Client: An isoleucine stands out from a strand of my target, the Cas6 C-terminal domain-containing protein from Rhodobacterales, facing a 79-residue minibinder.

Target sequence: METAPQTGLARVLARPEIVDVQQLAAAWYDQTFTLRLEGAGQGVSADIGGHLRRSFLGALGRGASPEAQASRPCNWEPPCALDVFRREQLRGPKGDGLPKPYLIRAWRRGRDLCVMLRVVGMANDWSMAAVEALTLGIREILPWGRCVRGMSAPPVVAGRSLEIHEIAPEAVPKRVALRFLSPVDASGAPVPECPHSLLTRLIRRADAMSRWNGVALSHETGRDLARHAAGLDYDLTGLRLGHYQSPNRHGQLRRDPALFGRIVIGGDLAPLWPILQIGARCHVGRHAVEGLGAYRLDPVPGSG

Starting binder: MDLKEVDILDLSPEMKKEFQKSFREIRKIAKKAGARLEWQEAFKDKDGENVIAFTFRHEGRKYKLYLKNGEYEVKEIED

A model of the two together, with the target as the first chain:
């Protein structure tokens, strides 16, 4: 429960419509801005996602309210973009803030680096500020000499697109592969011993993120979905354990445990299918905002 | 007709506001109609006026809506 006056955005986020899981996915929308950066795909830092996020937030700070710059709730109406994207909305004394309504991910495409910025739900009232902040951060803030071997200046932007995504109804398969496109943070999640713990985390994230679309699950529904996930079949044959590098708040690189590869899930997927669809848009696990935990839903041979 | 695409990175301040406002407004209408938005684009017409377009699907068919000066035109397009 918050103890300070709330902005109009915070009031809307605090009062979602309680819906079922099919309606949760039906309410999902995001805008995804993608850039292609010439020649930046070779020799790129493992921490490029973190650099992109920091430069994005740095750019947002240039037009932010004094309150937001001091990490306090913005008192503008509507709030400034930095408040929307950096601050955990509805954060109370118990630390129960909503997840941030955006994701940044980078990946190689040949010799080039592709970068996406995904903005979820009503945060799209600030989507152009976000797109500008990403491009400004890339052009003026990101330390390219540290991020890409041999690159002394910002790369040329060769292509860009802005797509709108909504989740469409799909036939539900008997088995599906979650194919990880980026490392999944494994600290605090005993996936090899308790593989449904990944889905439990995803249920919570999908529910919390959906507040940005004006909807949420009841607590009872969330518990029922977690119980259902515990009864599914998990094939971990394609799963690999490893590490990824992450900077601490002092810039020192640490090696954190991560999952790679894929997990195949089988059984009655229908109750969780909308959650899996949402997760493909909002990632799973810690550092989802910086591009970790990205996955695709792939068909599994012999499943149909 | 003779529309020239404007790069979203080169939008004027006025067009940025219209881009965001139109997304919010058209998204509400599309949701009520059971339509799914896929793209939003900015153009200039031959007279230099701002045109915002949305690509969407409704009942399996693909359409494009052009918004200019608060008025709109919808055309079915190929997939």
């Amino acid at each position: 429960m918050e103890t300070a006056p709330q902005t109009g955005l915070a009031r809307v986020l605090a009062r979602p419509e309680i819906v079922d899981v099919q309606q949760l996915a039906a309410a999902w929308y995001d805008q995804t801005f993608t850039l292609r950066l010439e020649g930046a795909g070779q020799g790129v830092s493992a921490d490029i996602g973190g650099h992109l996020r920091r430069s994005f937030l740095g750019a947002l700070g240039r037009g932010a309210s004094p309150e937001a710059q001091a990490s306090r709730p913005c008192n503008w109406e509507p709030p400034c973009a930095l408040d929307v994207f950096r601050r955990e909305q509805l954060r109370g004394p118990k630390g129960d803030g909503l997840p941030k309504p955006y994701l940044i991910r980078a990946w190689r495409r040949g010799r080039d680096l592709c970068v996406m910025l995904r903005v979820v739900g009503m945060a799209n009232d600030w989507s152009m500020a976000a797109v500008e902040a990403l491009t400004l951060g890339i052009r003026e803030i990101l330390p390219w000499g540290r991020c890409v071997r041999g690159m002394s200046a910002p790369p040329v932007v060769a292509g860009r697109s802005l797509e709108i995504h909504e989740i469409a109804p799909e036939a539900v398969p008997k088995r599906v592969a979650l194919r990880f496109l980026s490392p999944v943070d494994a600290s605090g999640a005993p996936v090899p011993e308790c593989p449904h713990s990944l889905l439990t985390r995803l249920i919570r994230r999908a529910d919390a993120m959906s507040r940005w679309n004006g909807v949420a699950l009841s607590h009872e529904t969330g518990r029922d979905l977690a119980r259902h996930a515990a009864g599914l079949d998990y094939d971990l044959t394609g799963l690999r354990l490893g590490h990824y590098q992450s900077p601490n708040r002092h810039g020192q690189l640490r090696r954190d445990p991560a999952l790679f590869g894929r997990i195949v899930i089988g059984g009655d997927l229908a109750p969780l299918w909308p959650i899996l669809q949402i997760g493909a848009r909002c990632h799973v696990g810690r550092h989802a905002v910086e591009g970790l935990g990205a996955y695709r839903l792939d068909p599994v041979p012999g499943s149909g | 007709m003779d529309l020239k695409e404007v790069d979203i990175l080169d939008l004027s301040p006025e067009m940025k506001k219209e881009f965001q406002k139109s997304f919010r407004e058209i998204r509400k209408i599309a949701k009520k109609a059971g339509a799914r938005l896929e793209w939003q684009e900015a153009f200039k017409d031959k007279d230099g006026e701002n045109v915002i377009a949305f690509t969407f699907r409704h009942e399996g068919r693909k359409y494009k809506l052009y918004l200019k000066n608060g008025e709109y035109e919808v055309k079915e397009i190929e997939d």

Consultant: That is the target's Ile164. All structures and outcomes here are computed predictions, untested by experiment.

The binder's first strand runs alongside it, while the binder's first helix lies across the target's Met128 and Tyr29, and a loop reaches the target's Phe33 and Leu162. Each step is compared with the reference, meaning the best design so far.

Client: Does the replacement W39E raise binding?

Consultant: It does, in the prediction, and this becomes the reference. On the binder's strand, Trp39 rests against the target's Ser161, Leu162 and Glu163, whereas glutamate only grazes Leu162 and Ile164. Less contact doesn't explain a gain, though the bulky ring may fit awkwardly.

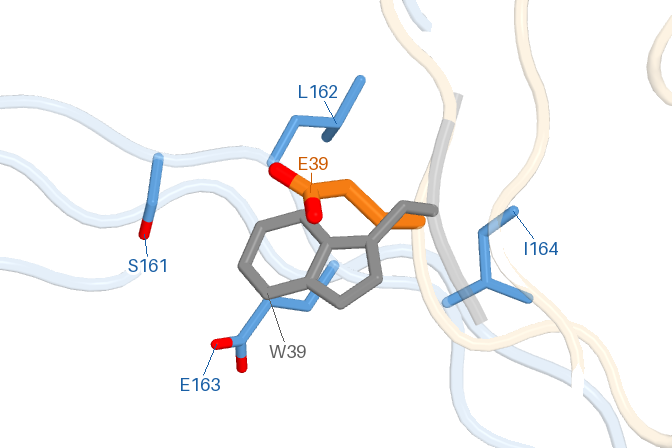
W39E, with the old side chain gray, the new one orange, and the target's Ser161, Leu162, Glu163 and Ile164 blue. Throughout, dashed lines are the polar contacts of just the one model drawn; the text counts only contacts that most of the models share.

Client: How does A33Y compare with the reference in affinity?

Consultant: Its predicted affinity matches closely, so the reference stays. Neither alanine nor tyrosine at this binder helix position keeps steady contact with the target.

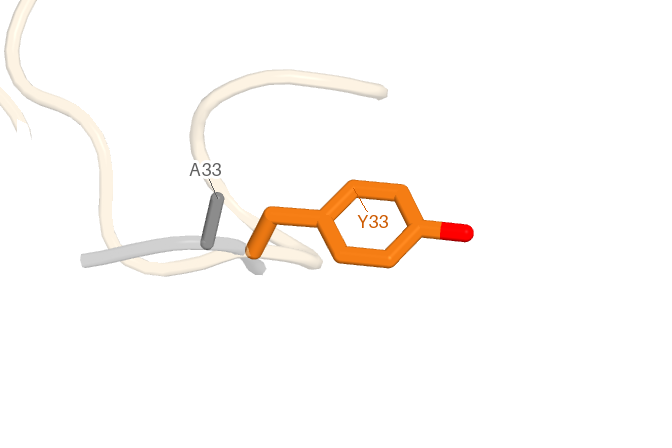
A33Y, with no target residue near enough to draw.

Client: Up, down or flat after L37F?

Consultant: Predicted binding is sharply down. Like Leu37 on the binder's strand, phenylalanine sits against the target's Ile164 and makes a backbone hydrogen bond to Glu166. Elsewhere, the binder's Asp7 stops packing against the target's Arg160. The ring may be too large, but the local contacts show no clear cause.

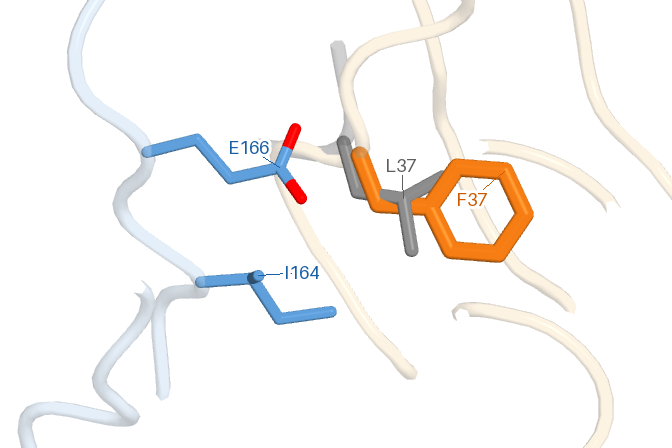
L37F beside the target's Ile164 and Glu166.

Client: How does F23Y stack up against the reference?

Consultant: Far behind in modelled binding. Phe23, on the binder's helix, nestles among the target's Tyr29, Gln31, Asn124 and Ile164. Tyrosine keeps these partners except Asn124. Its hydroxyl may be costly to bury in a space suited to a plain ring.

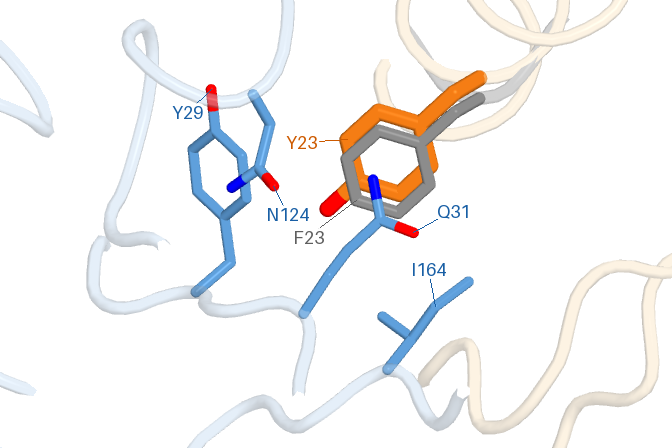
F23Y among the target's Tyr29, Gln31, Asn124 and Ile164.

Client: Quick check on Q20L/K31R: gain, loss or wash?

Consultant: A predicted gain, and both helix replacements carry forward. The binder's Gln20 hydrogen-bonds to the target's backbone at Asp125, Ser127 and Met128; leucine gives up those bonds but stays against Met128, a natural hydrophobic partner. The binder's Lys31 skims the target's Ala27, and arginine also brushes Ala26 and Glu166. Neither replacement can be credited alone.

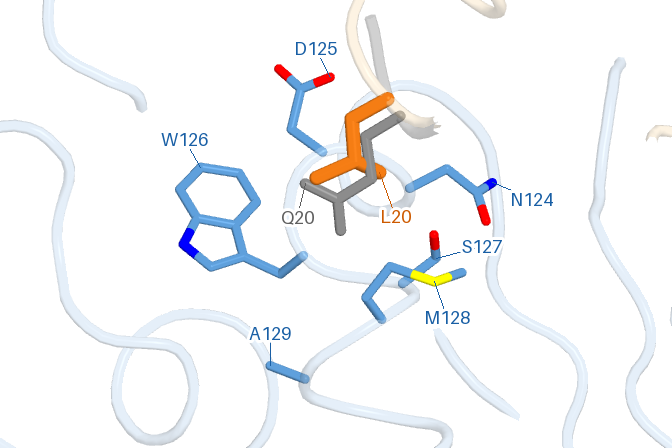
Q20L beside the target's stretch from Asn124 to Ala129, including Met128.

Client: Is binding lost with L9I/A35K?

Consultant: Yes, predicted binding declines steeply, and the binder cannot be placed reliably. In the reference, its Leu9 lies against the target's Thr135 and Arg160, while its Ala35 hardly reaches the target's Glu166. Either loop replacement could be responsible.

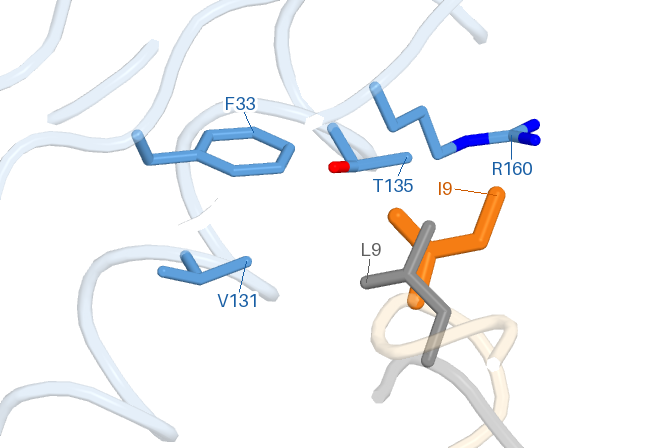
L9I near the target's Phe33, Val131, Thr135 and Arg160.

Client: Say whether E39K raises binding.

Consultant: It does, as computed, and Lys39 joins the reference. Both side chains only graze the target's Leu162 and Ile164, so contacts don't explain it. Positive charge may be more welcome near the target's Glu163.

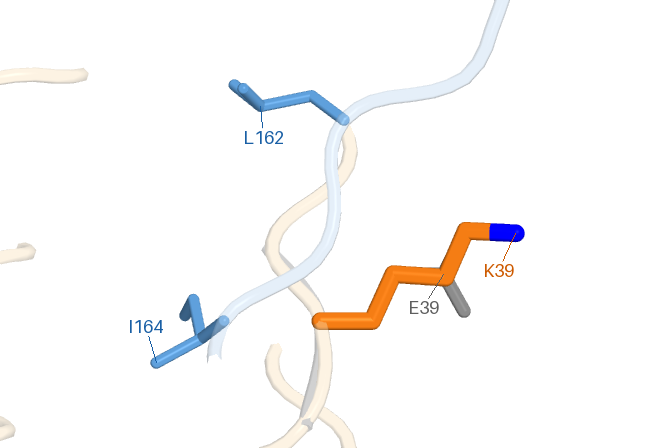
E39K beside the target's Leu162 and Ile164.

Client: How does R36A/E38G compare with the reference?

Consultant: It falls far short in predicted affinity. The binder's Arg36 lies along the target's Glu166 and Ala168, whereas alanine scarcely meets Glu166. The binder's Glu38 pairs backbone to backbone with the target's Ile164, and glycine loses that bond. The binder's Leu20 also leaves the target's Met128. Flexible glycine may loosen the strand, but this step doesn't separate the replacements.

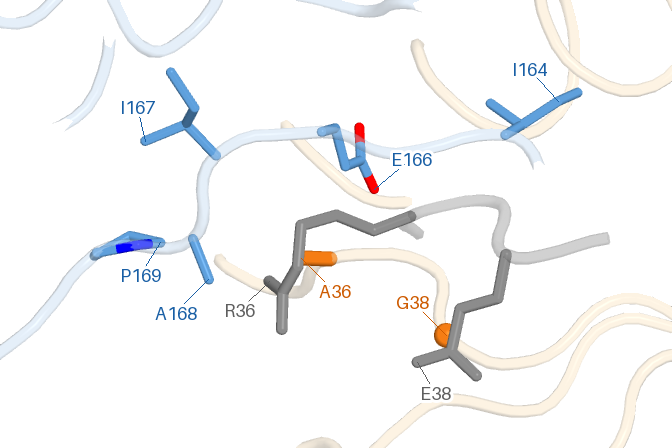
R36A/E38G alongside the target's Ile164, Glu166 and Ala168.

Client: Binding after I8L/K16R: up, down or flat?

Consultant: Down, by prediction. Ile8, in the binder's loop, touches the target's Phe33 and Leu162; leucine keeps only Leu162. On the binder's helix, arginine preserves Lys16's salt bridge to the target's Glu132 and adds packing against Met128 and Glu132. Losing Phe33 may outweigh that, though either replacement could be at fault.

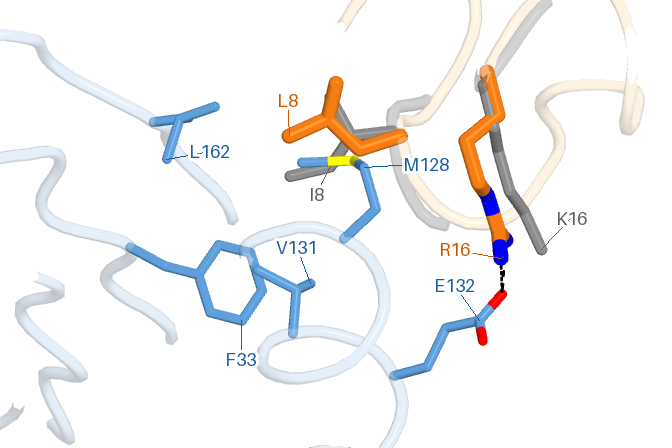
I8L/K16R with the target's Phe33, Met128, Glu132 and Leu162.

Client: Where does I8R stand against the reference?

Consultant: Far behind in expected binding, with no dependable bound arrangement. The target's Phe33 and Leu162 offer the binder's Ile8 a hydrophobic patch, probably a poor home for a charge.

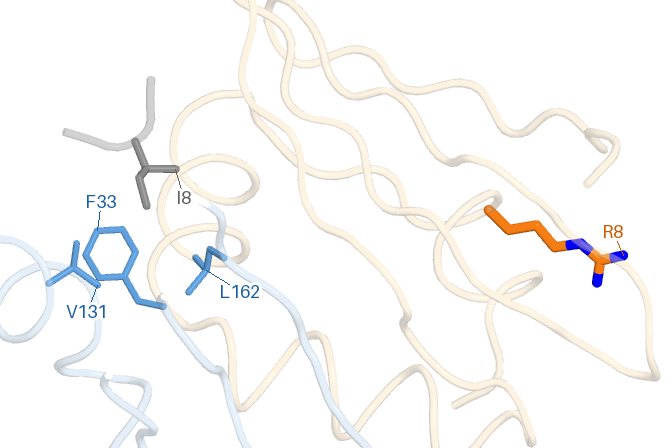
I8R laid onto the reference pose, near the target's Phe33, Val131 and Leu162.

Client: Gain, loss or wash for F23V/Q40E?

Consultant: A large predicted loss, leaving the binder's placement uncertain. Its Phe23 spans the target's Tyr29, Gln31 and Ile164, while Gln40 on its strand only skims the target's Gln31, Leu162 and Ile164. Valine may be too small to replace the ring, but the added charge could also matter.

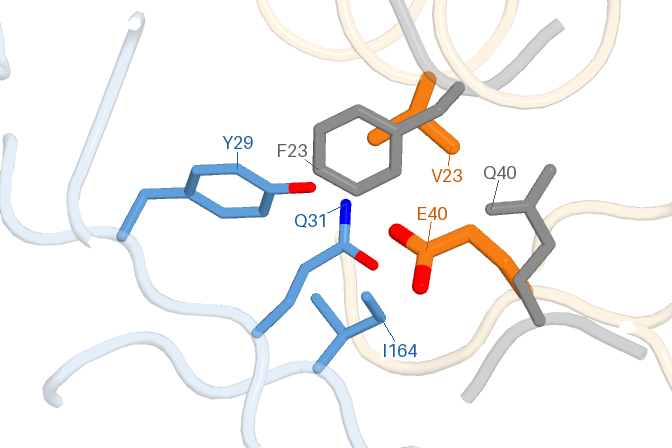
F23V/Q40E near the target's Tyr29, Gln31 and Ile164.

Client: Is binding lost with L37F on the current reference?

Consultant: Yes, modelled binding again declines heavily. Phenylalanine retains leucine's contacts with the target's Ile164 and Glu166, so these leave the drop unexplained.

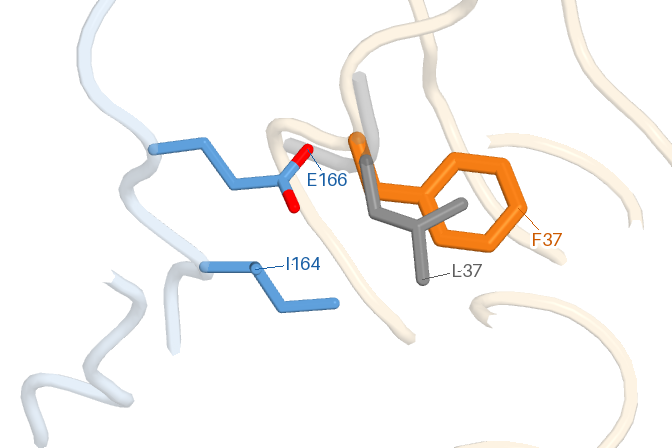
L37F with the target's Ile164 and Glu166.

Client: Does L20Y raise binding?

Consultant: It doesn't; it is predicted to lower it greatly. Tyrosine keeps leucine's contact with the target's Met128 and adds Ser127. The binder's Leu9 gains the target's Phe33, and its Gln40 gains a backbone bond with the target's Leu162. However, the binder's Phe19 leaves Met128, and its Arg27 loses a hydrogen bond to the target's Ala27 backbone. The larger ring seems to unseat the helix.

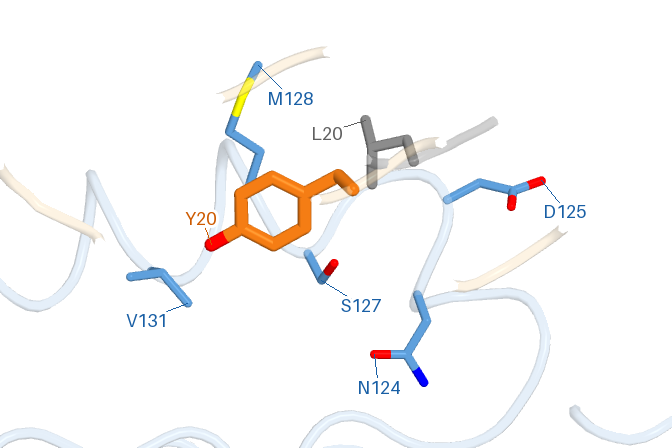
L20Y near the target's Asp125, Ser127 and Met128.

Client: How does L37P compare in affinity?

Consultant: It is predicted to fall far short of the reference. Proline touches the target's Ile164 and Glu166, but leucine's backbone hydrogen bond to Glu166 disappears. Proline lacks an amide hydrogen and suits strands poorly, which probably contributes.

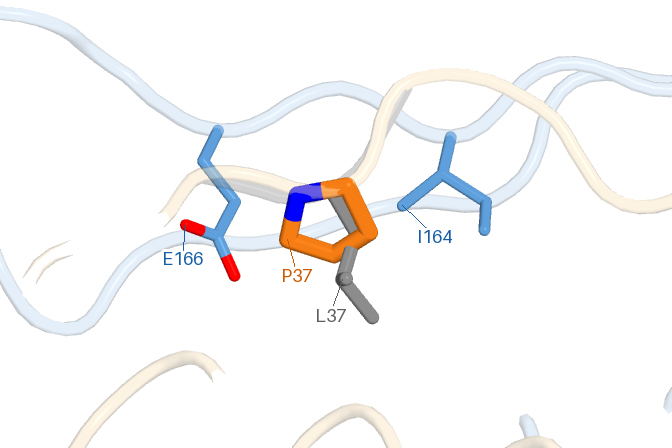
L37P beside the target's Ile164 and Glu166.

Client: And L37H: up, down or flat?

Consultant: Far down in computed binding. Histidine hydrogen-bonds to the target's Glu166 but gives up leucine's packing against Ile164, and the binder shifts. Its Asp7 loses the salt bridge to the target's Arg160, its Ile8 leaves the target's Phe33, and its Leu9 trades the target's Thr135 for Phe33, Ser161 and Leu162. A polar ring appears to anchor this strand poorly.

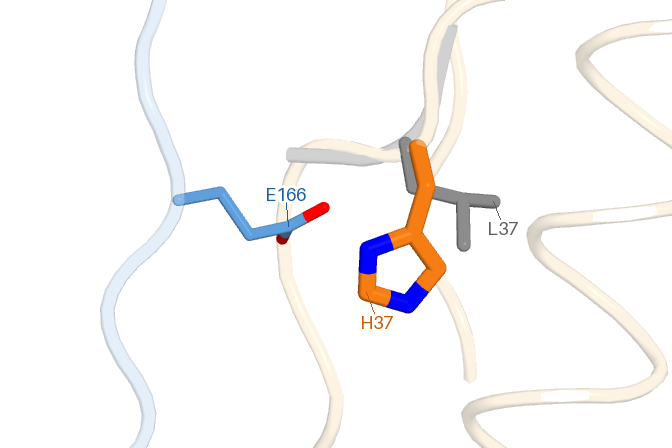
L37H by the target's Glu166, with the old binder laid onto the new pose.

Client: How does R27I stack up?

Consultant: Roughly level in predicted binding, so the reference stays. Arg27, on the binder's helix, bonds to the target's Ala27 backbone, leans on Tyr29 and forms a salt bridge with Glu166; isoleucine merely brushes Glu166. Neighbours may compensate: the binder's Arg31 moves its hydrogen bond from the target's Ala26 to Ala27, and its Arg24 settles against the target's Asp125.

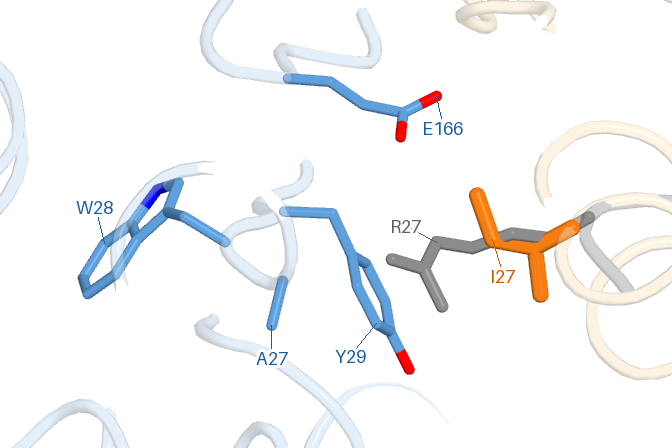
R27I near the target's Ala27, Trp28, Tyr29 and Glu166.

Client: F23R/L37F: gain, loss or wash?

Consultant: A heavy predicted loss, with no trustworthy pose. The binder's Phe23 and Leu37 both cover the target's Ile164 in the reference. L37F is already very damaging alone, so arginine's share is unclear.

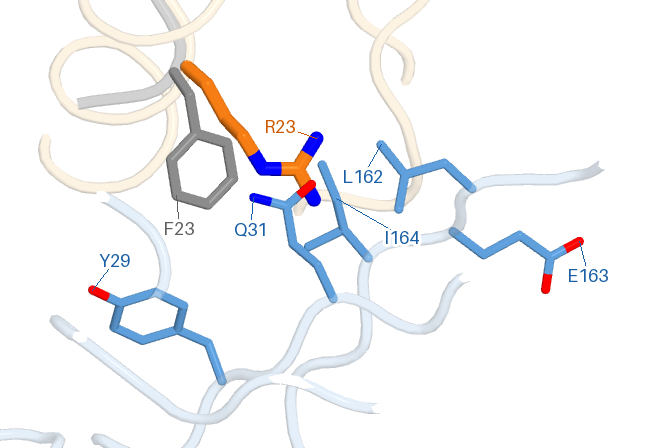
F23R laid onto the reference pose, near the target's Tyr29, Gln31 and Ile164.

Client: Which design comes out best overall?

Consultant: The one carrying Q20L/K31R/W39K. Its predicted binding is far better than the starting design's, and its interface is modelled with confidence.

Final binder: MDLKEVDILDLSPEMKKEFLKSFREIRKIARKAGARLEKQEAFKDKDGENVIAFTFRHEGRKYKLYLKNGEYEVKEIED

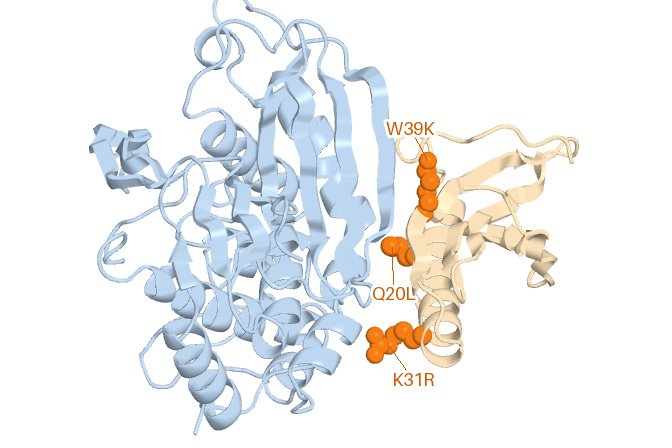
The final complex, target pale blue and binder pale orange, with the Q20L/K31R/W39K side chains as orange spheres.

Client: What does this target want from a binder?

Consultant: The predictions favor closely fitted hydrophobic side chains: the binder's Phe23 and Leu37 around the target's Ile164, its Ile8 against the target's Phe33 and Leu162, and its Phe19 and Leu20 on the target's Met128. Leu20's benefit is seen only together with Arg31.

They also favor a binder strand that keeps its backbone bonds to the target's Ile164 and Glu166, with lysine at binder position 39 ahead of glutamate, and glutamate ahead of tryptophan. Salt bridges to the target's Arg160, Glu132 and Asp125 surround this core, though no step isolates their value. The binder's Arg27 and Ala33 each tolerate the replacement tried.

On the binder, avoid charge at position 8, tyrosine at 20 or 23, and phenylalanine, histidine or proline at 37, and be wary of trimming Arg36 and Glu38 together. In these predictions, fit matters more than added contact.